The target is the ribosomal processing cysteine protease Prp, from Bacillota.

Target sequence: MIKIKIVRNSEQSMVEFSVTGHANTGPHGQDIVCAGISALTQTAVLGLDRHLGTKIHLDIASGNLKMCLLDNPDPLTDAVLETMLIGLTEIAKINPQSVRISEHRR

Starting nanobody, numbered sequentially along the chain: EVQLVESGGRLVRTGGSLRLSCAASGFTSSIYAMGWFRQAPGKEREVVAAIFFDDGSTWHADFVKGRFTISRDNAKNTVYLQMNSLKPEDTAVYYCAAYDRSRYSFIATYWGQGTQVTVSS

The two are predicted to dock like this:
């Protein structure tokens, strides 16, 4: 089970997300679910850090990923993160046994 | 090699003040910020404050705004966390962190060993 946690502020902007766990789909090396989630989340992180210059906390330890904004969210950070979430949501819809997305308010 | 050593954690009473220190060594030019995190028993580690080296800007989590202040002494490679109006819910191990942007993964986070802060009622 891959668990994706989304944290929003009082204005509904995403300010944090995390990915933990692993998918129980198919043989090792053929798990396209994990690859899709990694591509979406890492691209969002790169967009925030390298393109927007957004100040972020990033922790990639033990196969887990956690990103927290250390800056006020704005329409550009919203665009990157909401696009990521759209893609993650489609993966979760196709793989309900392997992927769970939960939302939390800060 | 980047090394971070926290100090100053101790037992204090509710309403009290405490200053944490983090001495850093082995810094490279790709280290761009430092921060403080905390972890209470049974809880996930959470970011408390950060200071960015390029512009000196700071960030503080909402749950500590007005009470905690991060600062830096560039001459000593030391960051501080001034903690005022302490509450029992501030009881946690406090960790110093340093951020390195030398590669993608990449913002690498280096951690200290932690220092225990206990706030008694």
């Amino acid at each position: 089970m891959i668990k994706i946690k989304i944290v929003r502020n009082s204005e509904q902007s995403m300010v944090e997300f995390s990915v933990t766990g692993h998918a129980n789909t198919g043989p090792h090396g053929q798990d396209i679910v994990c690859a899709g989630i990694s591509a979406l989340t890492q691209t969002a992180v790169l967009g925030l850090d390298r393109h927007l210059g957004t100040k972020i906390h990033l922790d990639i330890a033990s196969g887990n990923l956690k990103m927290c904004l250390l800056d006020n969210p704005d329409p550009l950070t919203d665009a990157v993160l909401e696009t990521m979430l759209i893609g993650l949501t489609e993966i979760a819809k196709i793989n309900p046994q392997s992927v769970r997305i939960s939302e939390h308010r800060r | 090699e980047v090394q971070l050593v926290e100090s100053g954690g101790r037992l204090v009473r509710t309403g009290g003040s405490l200053r944490l220190s983090c001495a850093a060594s082995g810094f490279t030019s790709s280290i761009y910020a430092m921060g403080w995190f905390r972890q209470a028993p049974g809880k996930e580690r959470e970011v408390v404050a950060a200071i960015f080296f390029d512009d000196g800007s700071t960030w503080h989590a909402d749950f500590v705004k007005g009470r905690f202040t991060i600062s830096r002494d560039n001459a000593k490679n030391t960051v501080y966390l001034q903690m005022n109006s302490l509450k029992p819910e501030d009881t946690a191990v406090y960790y110093c962190a340093a951020y390195d942007r030398s590669r993608y993964s990449f913002i690498a986070t280096y951690w200290g060993q932690g220092t225990q802060v206990t706030v008694s009622s």

Every structure and binding outcome here is predicted by computation, and none has been measured.

## Ser57, Arg101 and Tyr104

What happens when the nanobody takes Ser57→Glu in its CDR2 loop, with Arg101→Thr and Tyr104→Trp in CDR3? The mutant is predicted to be strongly deleterious, so the starting sequence stays as the working design.

Ser57 normally hydrogen-bonds to target Lys55, and Arg101 forms a salt bridge with target Asp49, while Tyr104 has no steady partner. Threonine is too short and uncharged to reproduce that bridge, which may contribute. However, the mutant cannot be placed reliably on Prp, and no single replacement can be blamed.

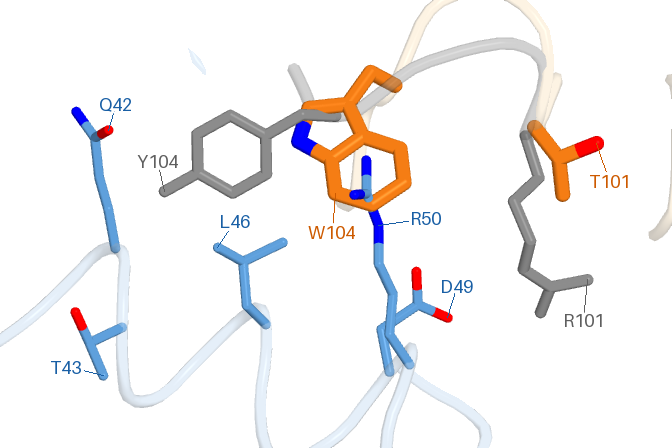
Tyr104→Trp and Arg101→Thr laid onto the earlier pose, with old side chains in gray, new ones in orange, and target residues including Leu46, Asp49 and Arg50 in blue. Each close-up shows one of several predicted models, with close polar atoms joined by dashes; a bond that most other predictions lack is treated as absent in the text.

## Glutamine at 99

How does Tyr99→Gln, in CDR3, fare on its own? By the model, this mutant is far less likely to bind.

Tyr99 both rests against target His57 and hydrogen-bonds to it. Glutamine can also make hydrogen bonds, yet no convincing complex emerges, suggesting that the aromatic ring or its reach matters beside this histidine.

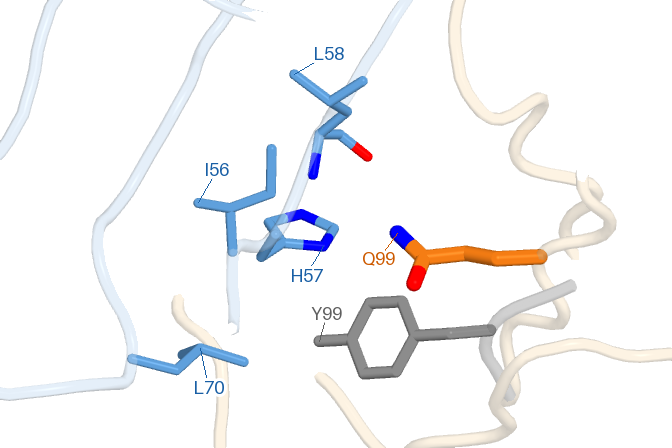
Tyr99→Gln beside target Ile56, His57, Leu58 and Leu70.

## Tyrosine at 107

What does Ile107→Tyr do in CDR3? The replacement is predicted to be severely damaging.

Ile107 nestles against Asp49, Ile56 and Leu58 of the target. With tyrosine there, the binding geometry becomes uncertain. A long, rigid ring with a polar tip plausibly fits poorly where a compact aliphatic side chain sits.

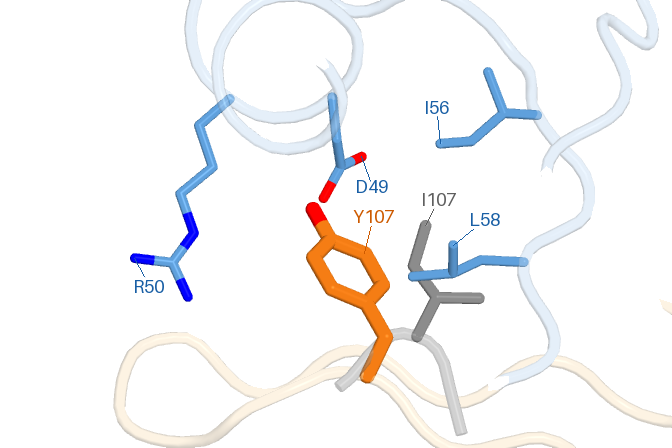
Ile107→Tyr overlaid on the earlier pose, near target Asp49, Arg50, Ile56 and Leu58.

## Phe52, Asp55 and Ser57

How does CDR2 respond to Phe52→His, Asp55→Tyr and Ser57→Thr? Binding becomes much less likely, by the model.

All three original residues meet target Lys55: Phe52 lies against it and target Leu70, Asp55 pairs with its charge, and Ser57 hydrogen-bonds to it. The mutant has no dependable pose. Losing the negative charge and making the ring at 52 more polar could both hurt, though their effects cannot be separated here.

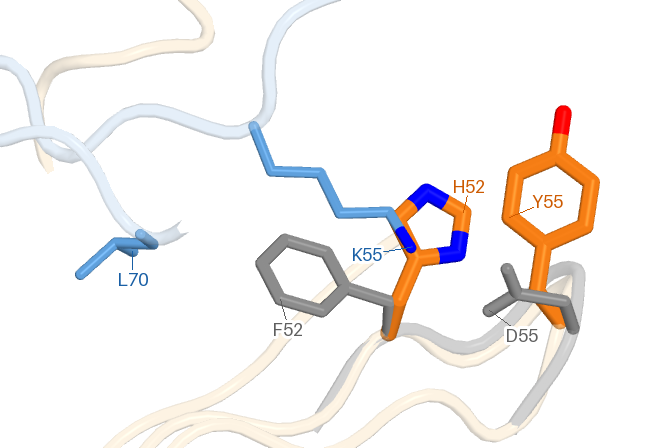
Phe52→His and Asp55→Tyr superimposed on the earlier pose, with target Lys55 and Leu70.

## Phe52, Tyr99 and Phe106

What follows from Phe52→Trp in CDR2, combined with Tyr99→Ile and Phe106→Arg in CDR3? The set is predicted to be highly deleterious.

In the working design, Phe106 touches the target's hydrophobic Leu46 and Ile60, an awkward setting for a charged arginine. Isoleucine at 99 cannot keep the hydrogen bond to target His57, and tryptophan at 52 needs more room beside target Lys55 and Leu70. Any of these might explain why the model finds no clear placement.

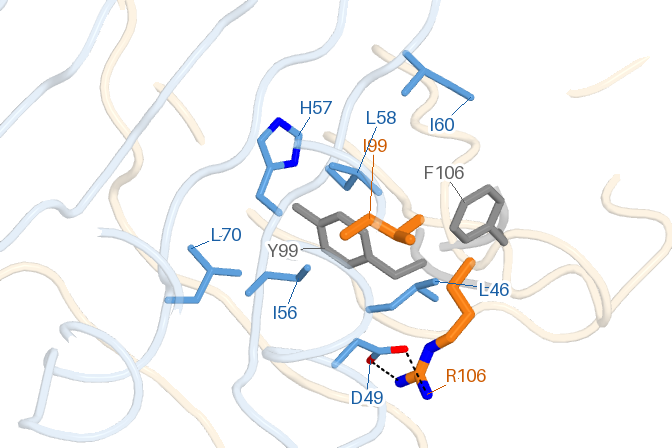
Phe106→Arg and Tyr99→Ile among target residues including Leu46, His57 and Ile60.

## Arg103, Ser105 and Phe106

Where do Arg103→Glu, Ser105→Trp and Phe106→Met, all in CDR3, leave the nanobody? It is less likely to bind, by the model, and the working design is unchanged.

Arg103 only grazes target Arg50, and Ser105 has no consistent contact, so the clearest interaction at stake is that of Phe106 with target Leu46 and Ile60. Methionine keeps that position hydrophobic. With the mutant's pose unresolved, the contacts do not identify a cause.

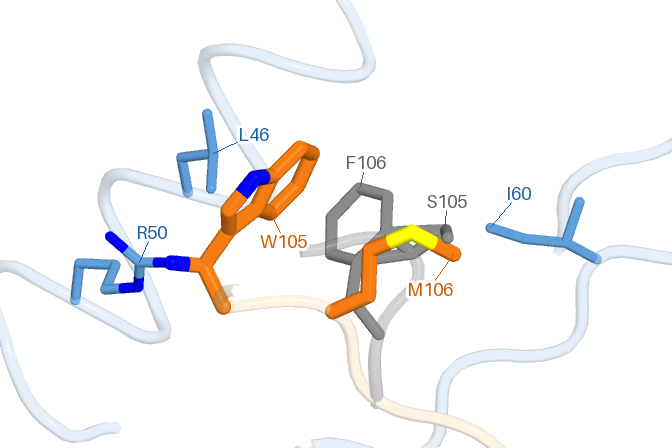
Phe106→Met and Ser105→Trp near target Leu46, Arg50 and Ile60.

## Tyrosine at 101

What is the effect of Arg101→Tyr alone? This CDR3 replacement is predicted to be very damaging.

Tyrosine cannot supply arginine's salt bridge to target Asp49, and the mutant settles into no trustworthy arrangement. A reasonable inference is that the loop benefits from a flexible, positively charged side chain near this acidic residue.

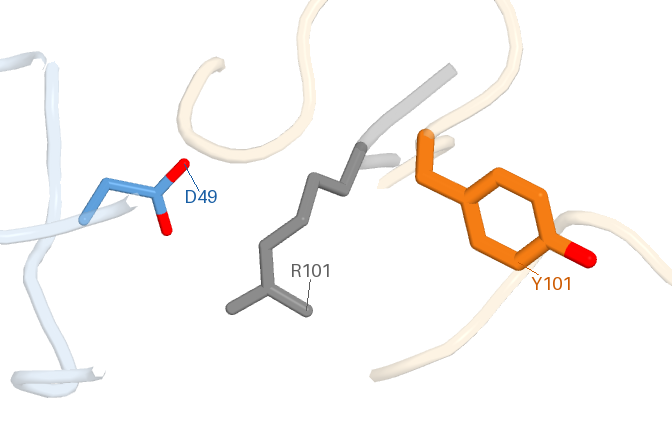
Arg101→Tyr beside target Asp49.

## Arg101, Tyr104 and Ile107

How does CDR3 take Arg101→Lys, Tyr104→Gln and Ile107→Met? The combination is predicted to be strongly beneficial, and it becomes the working design.

The nanobody shifts on Prp. Lys101 keeps the positive charge but, unlike arginine, has no steady contact, and position 104 remains without one. Met107 lies against target Leu58 and Ile60, whereas isoleucine met Asp49, Ile56 and Leu58.

The changes spread further. Binder Ser105 now hydrogen-bonds to target Asp49, and binder Trp59 to the backbone of target Leu69. Framework Arg45 trades a backbone hydrogen bond to target Lys66 for a salt bridge with target Asp59, while binder Thr109 and Trp111 let go of target Leu58 and His57, respectively. The gain may come from this overall reseating, and cannot be assigned to one replacement.

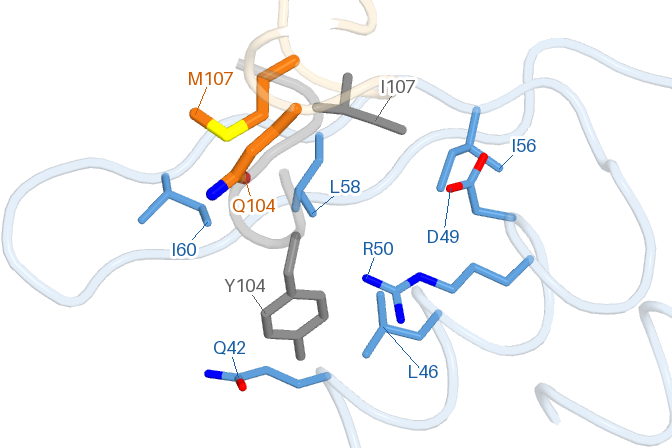
Ile107→Met and Tyr104→Gln with target residues including Asp49, Ile56, Leu58 and Ile60.

## Glycine at 106

What comes of Phe106→Gly, which removes a CDR3 side chain? By the model, the mutant is more likely to bind, and the glycine is carried forward.

In the shifted pose, Phe106 contacts target Val45, Leu46, Asp49, Ile56 and Leu58, and its backbone hydrogen-bonds to that of Leu58. Glycine keeps only the backbone bond. Elsewhere, binder Arg45 loses its bridge to target Asp59, and binder Val47 parts from target Cys68.

These losses do not explain an improvement. Perhaps glycine's small size and conformational freedom let the loop lie against the target strand with less strain.

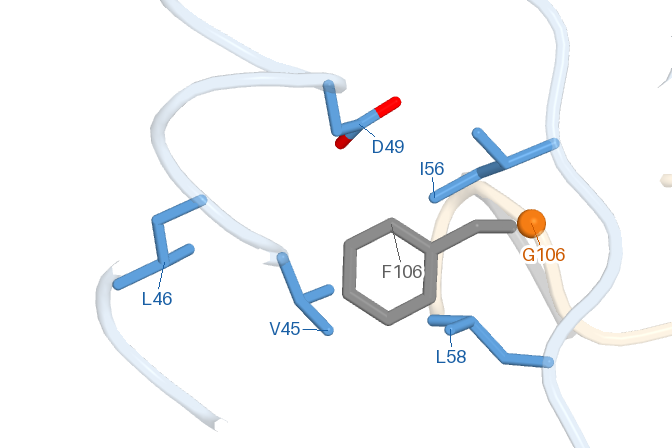
Phe106→Gly among target Val45, Leu46, Asp49, Ile56 and Leu58.

## Ser105, Met107 and Ala108

What do Ser105→Arg, Met107→Ile and Ala108→Val do around that glycine? Together they are predicted to be advantageous, and all three join the working design.

Where serine offered a hydrogen bond, Arg105 lies along Asp49 on the target's helix and forms a salt bridge with it. Ile107, the starting residue restored, keeps methionine's contacts with target Leu58 and Ile60. Val108, like alanine, only brushes target His57. Binder Trp59 also gains contact with target Asp71, and the Gly106 backbone gains a hydrogen bond to target His57. The new charge pair is an appealing explanation, but it is not tested alone.

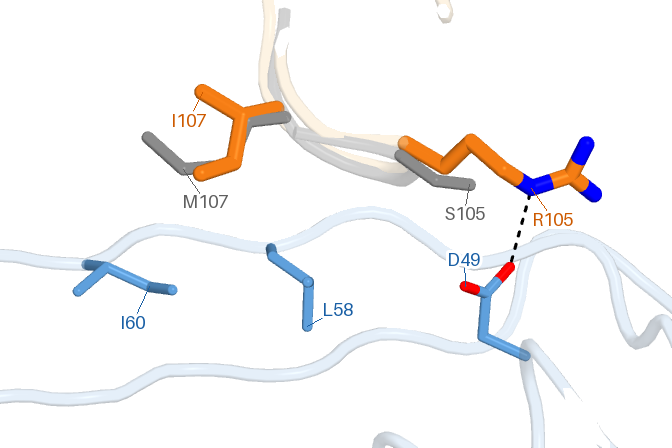
Ser105→Arg and Met107→Ile beside target Asp49, Leu58 and Ile60.

## Arg103, Gln104 and Val108

How do Arg103→Pro, Gln104→Tyr and Val108→Ile play out in CDR3? They make binding far less likely, by the model.

Little direct contact is at stake: Arg103 has no steady partner, Gln104 skims target Leu58 and Ile60, and Val108 skims target His57. Such light contacts do not account for the loss of a reliable pose. Proline's restricted backbone or the larger side chains at 104 and 108 may alter the loop's shape.

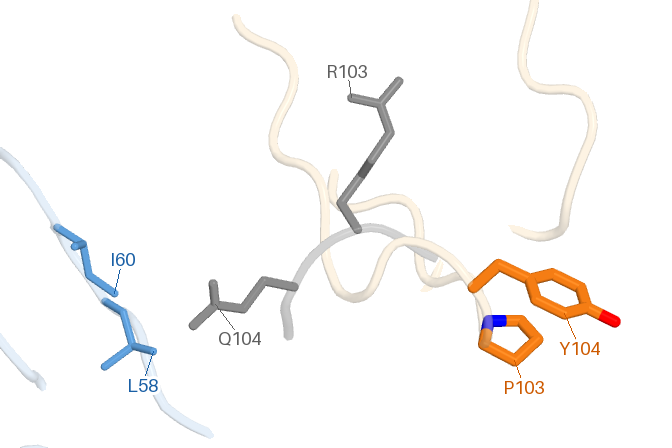
Gln104→Tyr and Arg103→Pro laid over the earlier pose, with target Leu58 and Ile60.

## Tyr99, Arg105 and Gly106

What if CDR3 carries Tyr99→Trp, Arg105→Gln and Gly106→Glu? The result is predicted to be strongly deleterious.

Trp99 preserves the hydrogen bond to target His57 and adds packing against it. Gln105, however, gives up the salt bridge to target Asp49 and only just reaches target Ile60. Glu106 lacks glycine's backbone bonds to target His57 and Leu58, and binder Ile107 slips off Ile60. Whatever tryptophan offers seems outweighed by the loosening of residues 105 to 107.

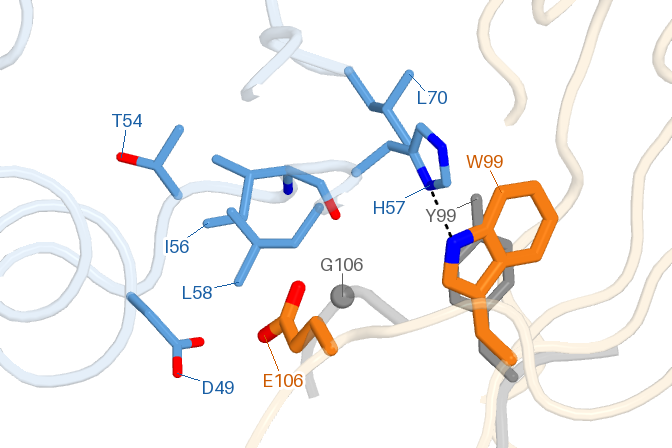
Gly106→Glu and Tyr99→Trp near target residues including Asp49, His57, Leu58 and Leu70.

## Ser57, Arg105 and Val108

How does Ser57→Tyr in CDR2 combine with Arg105→Asn and Val108→Thr in CDR3? The model makes this mutant much less likely to bind.

In the working design, Ser57 and Val108 make only glancing contact with target Lys55 and His57, respectively. Short, neutral asparagine cannot replace the Arg105 salt bridge to target Asp49. That makes it a natural suspect, but the mutant's placement is uncertain, and either of the other replacements could matter as much.

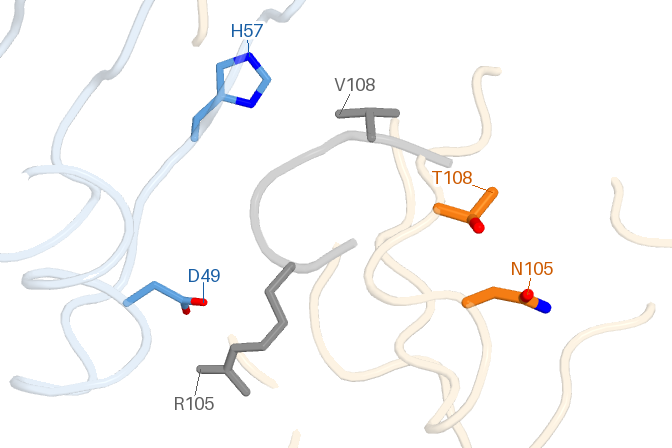
Arg105→Asn and Val108→Thr overlaid on the earlier pose, beside target Asp49 and His57.

## Asp55, Gly106 and Ile107

What results from Asp55→Leu in CDR2, alongside Gly106→Glu and Ile107→Thr in CDR3? The trio is predicted to be severely damaging.

Leucine removes the charge that pairs with target Lys55. Glutamate adds a side chain where the binder's backbone bonds to target His57 and Leu58, and threonine brings a hydroxyl to the hydrophobic contact with target Leu58 and Ile60. No well-defined complex emerges, and each change could contribute.

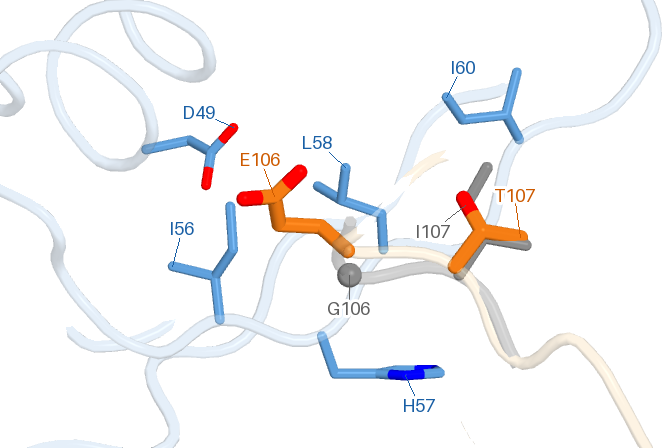
Ile107→Thr and Gly106→Glu superimposed on the earlier pose, with target residues including His57, Leu58 and Ile60.

## Glutamate at 106

What does Gly106→Glu do by itself? It is predicted to be deleterious, so glycine stays.

The backbone bonds to target His57 and Leu58 disappear, and Glu106 merely grazes target Arg50 as the nanobody shifts. Binder Lys101 takes over from Arg105 in pairing with target Asp49, and binder Ile107 leaves target Ile60. In the framework, Glu44 switches its salt bridge from target Lys66 to Lys5, and Arg45 regains its backbone hydrogen bond to Lys66. A charged side chain at 106 appears to keep CDR3 from seating closely against the strand.

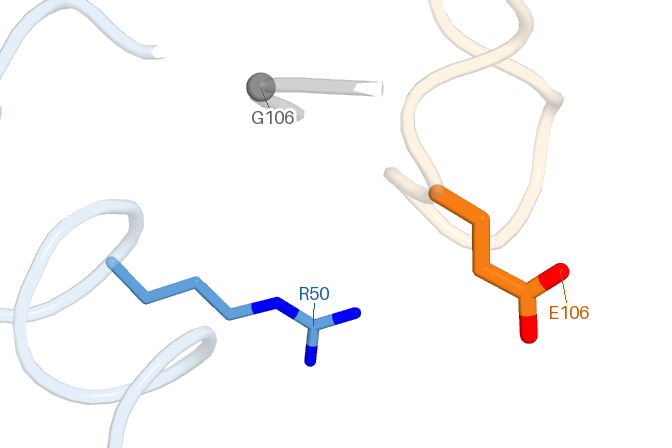
Gly106→Glu near target Arg50, with the old binder laid onto the new pose.

## Threonine at 108

How does Val108→Thr fare alone in CDR3? By the model, the mutant is far less likely to bind.

Threonine is close to valine in size and shape, exchanging a methyl group for a hydroxyl, yet the nanobody can no longer be positioned with confidence. Valine's faint contact with target His57 does not explain so large an effect. A nonpolar residue here may help hold the loop in shape.

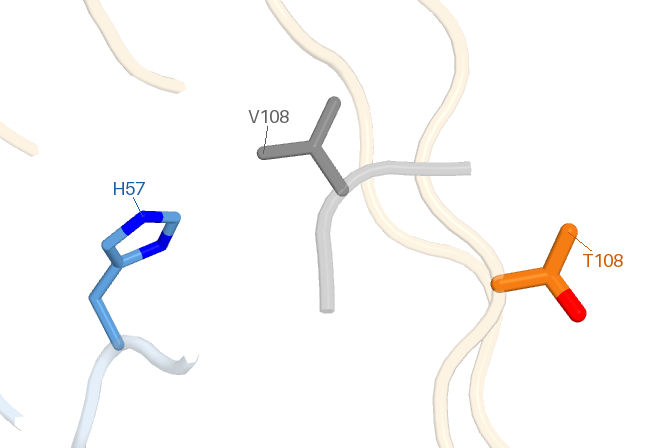
Val108→Thr laid onto the earlier pose, beside target His57.

## What Prp wants from a binder

The best design overall carries Arg101→Lys, Tyr104→Gln, Ser105→Arg, Phe106→Gly and Ala108→Val, with isoleucine back at 107. By the model, it is far more likely to bind than the starting nanobody, and its interface is predicted with confidence.

Its sequence: EVQLVESGGRLVRTGGSLRLSCAASGFTSSIYAMGWFRQAPGKEREVVAAIFFDDGSTWHADFVKGRFTISRDNAKNTVYLQMNSLKPEDTAVYYCAAYDKSRQRGIVTYWGQGTQVTVSS

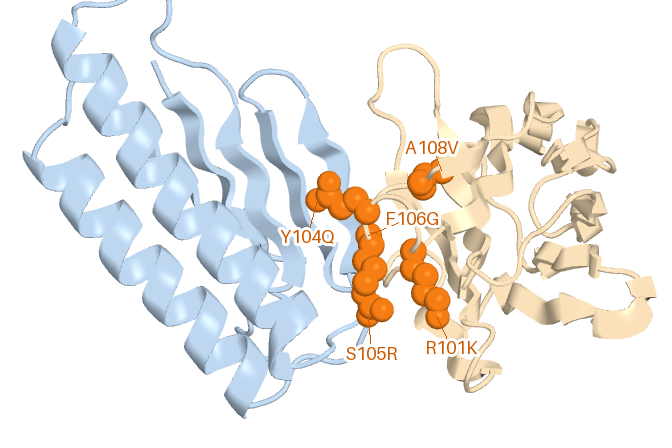
The whole final complex, with the target in pale blue, the binder in pale orange, and side chains that differ from the start as orange spheres.

The predictions favor a CDR3 that lies close along the target strand containing His57 and Leu58. Glycine at 106 bonds to that strand through its backbone, and an aliphatic side chain at 107, isoleucine or methionine, covers target Leu58 and Ile60. Arginine at 105 pairs with target Asp49, while position 99 suits an aromatic residue that can hydrogen-bond to target His57.

CDR2 supplies the other main patch. Its Asp55 pairs with target Lys55, the Phe52 ring covers target Lys55 and Leu70, and Trp59 rests on target Leu70 and Asp71 while bonding to the backbone of Leu69. From the framework, hydrophobic Phe37 and Val47 meet target His57 and Leu70, respectively, and acidic Glu44 pairs with target Lys66.

Single replacements argue against glutamine at 99 and tyrosine at 101 or 107 in the starting design, and against glutamate at 106 and threonine at 108 in the final one. Removing the charge at 55 or 105 also looks unfavorable, though that evidence comes only from combined replacements. Even at 108, which hardly meets the target, the predictions favor keeping a small, nonpolar side chain.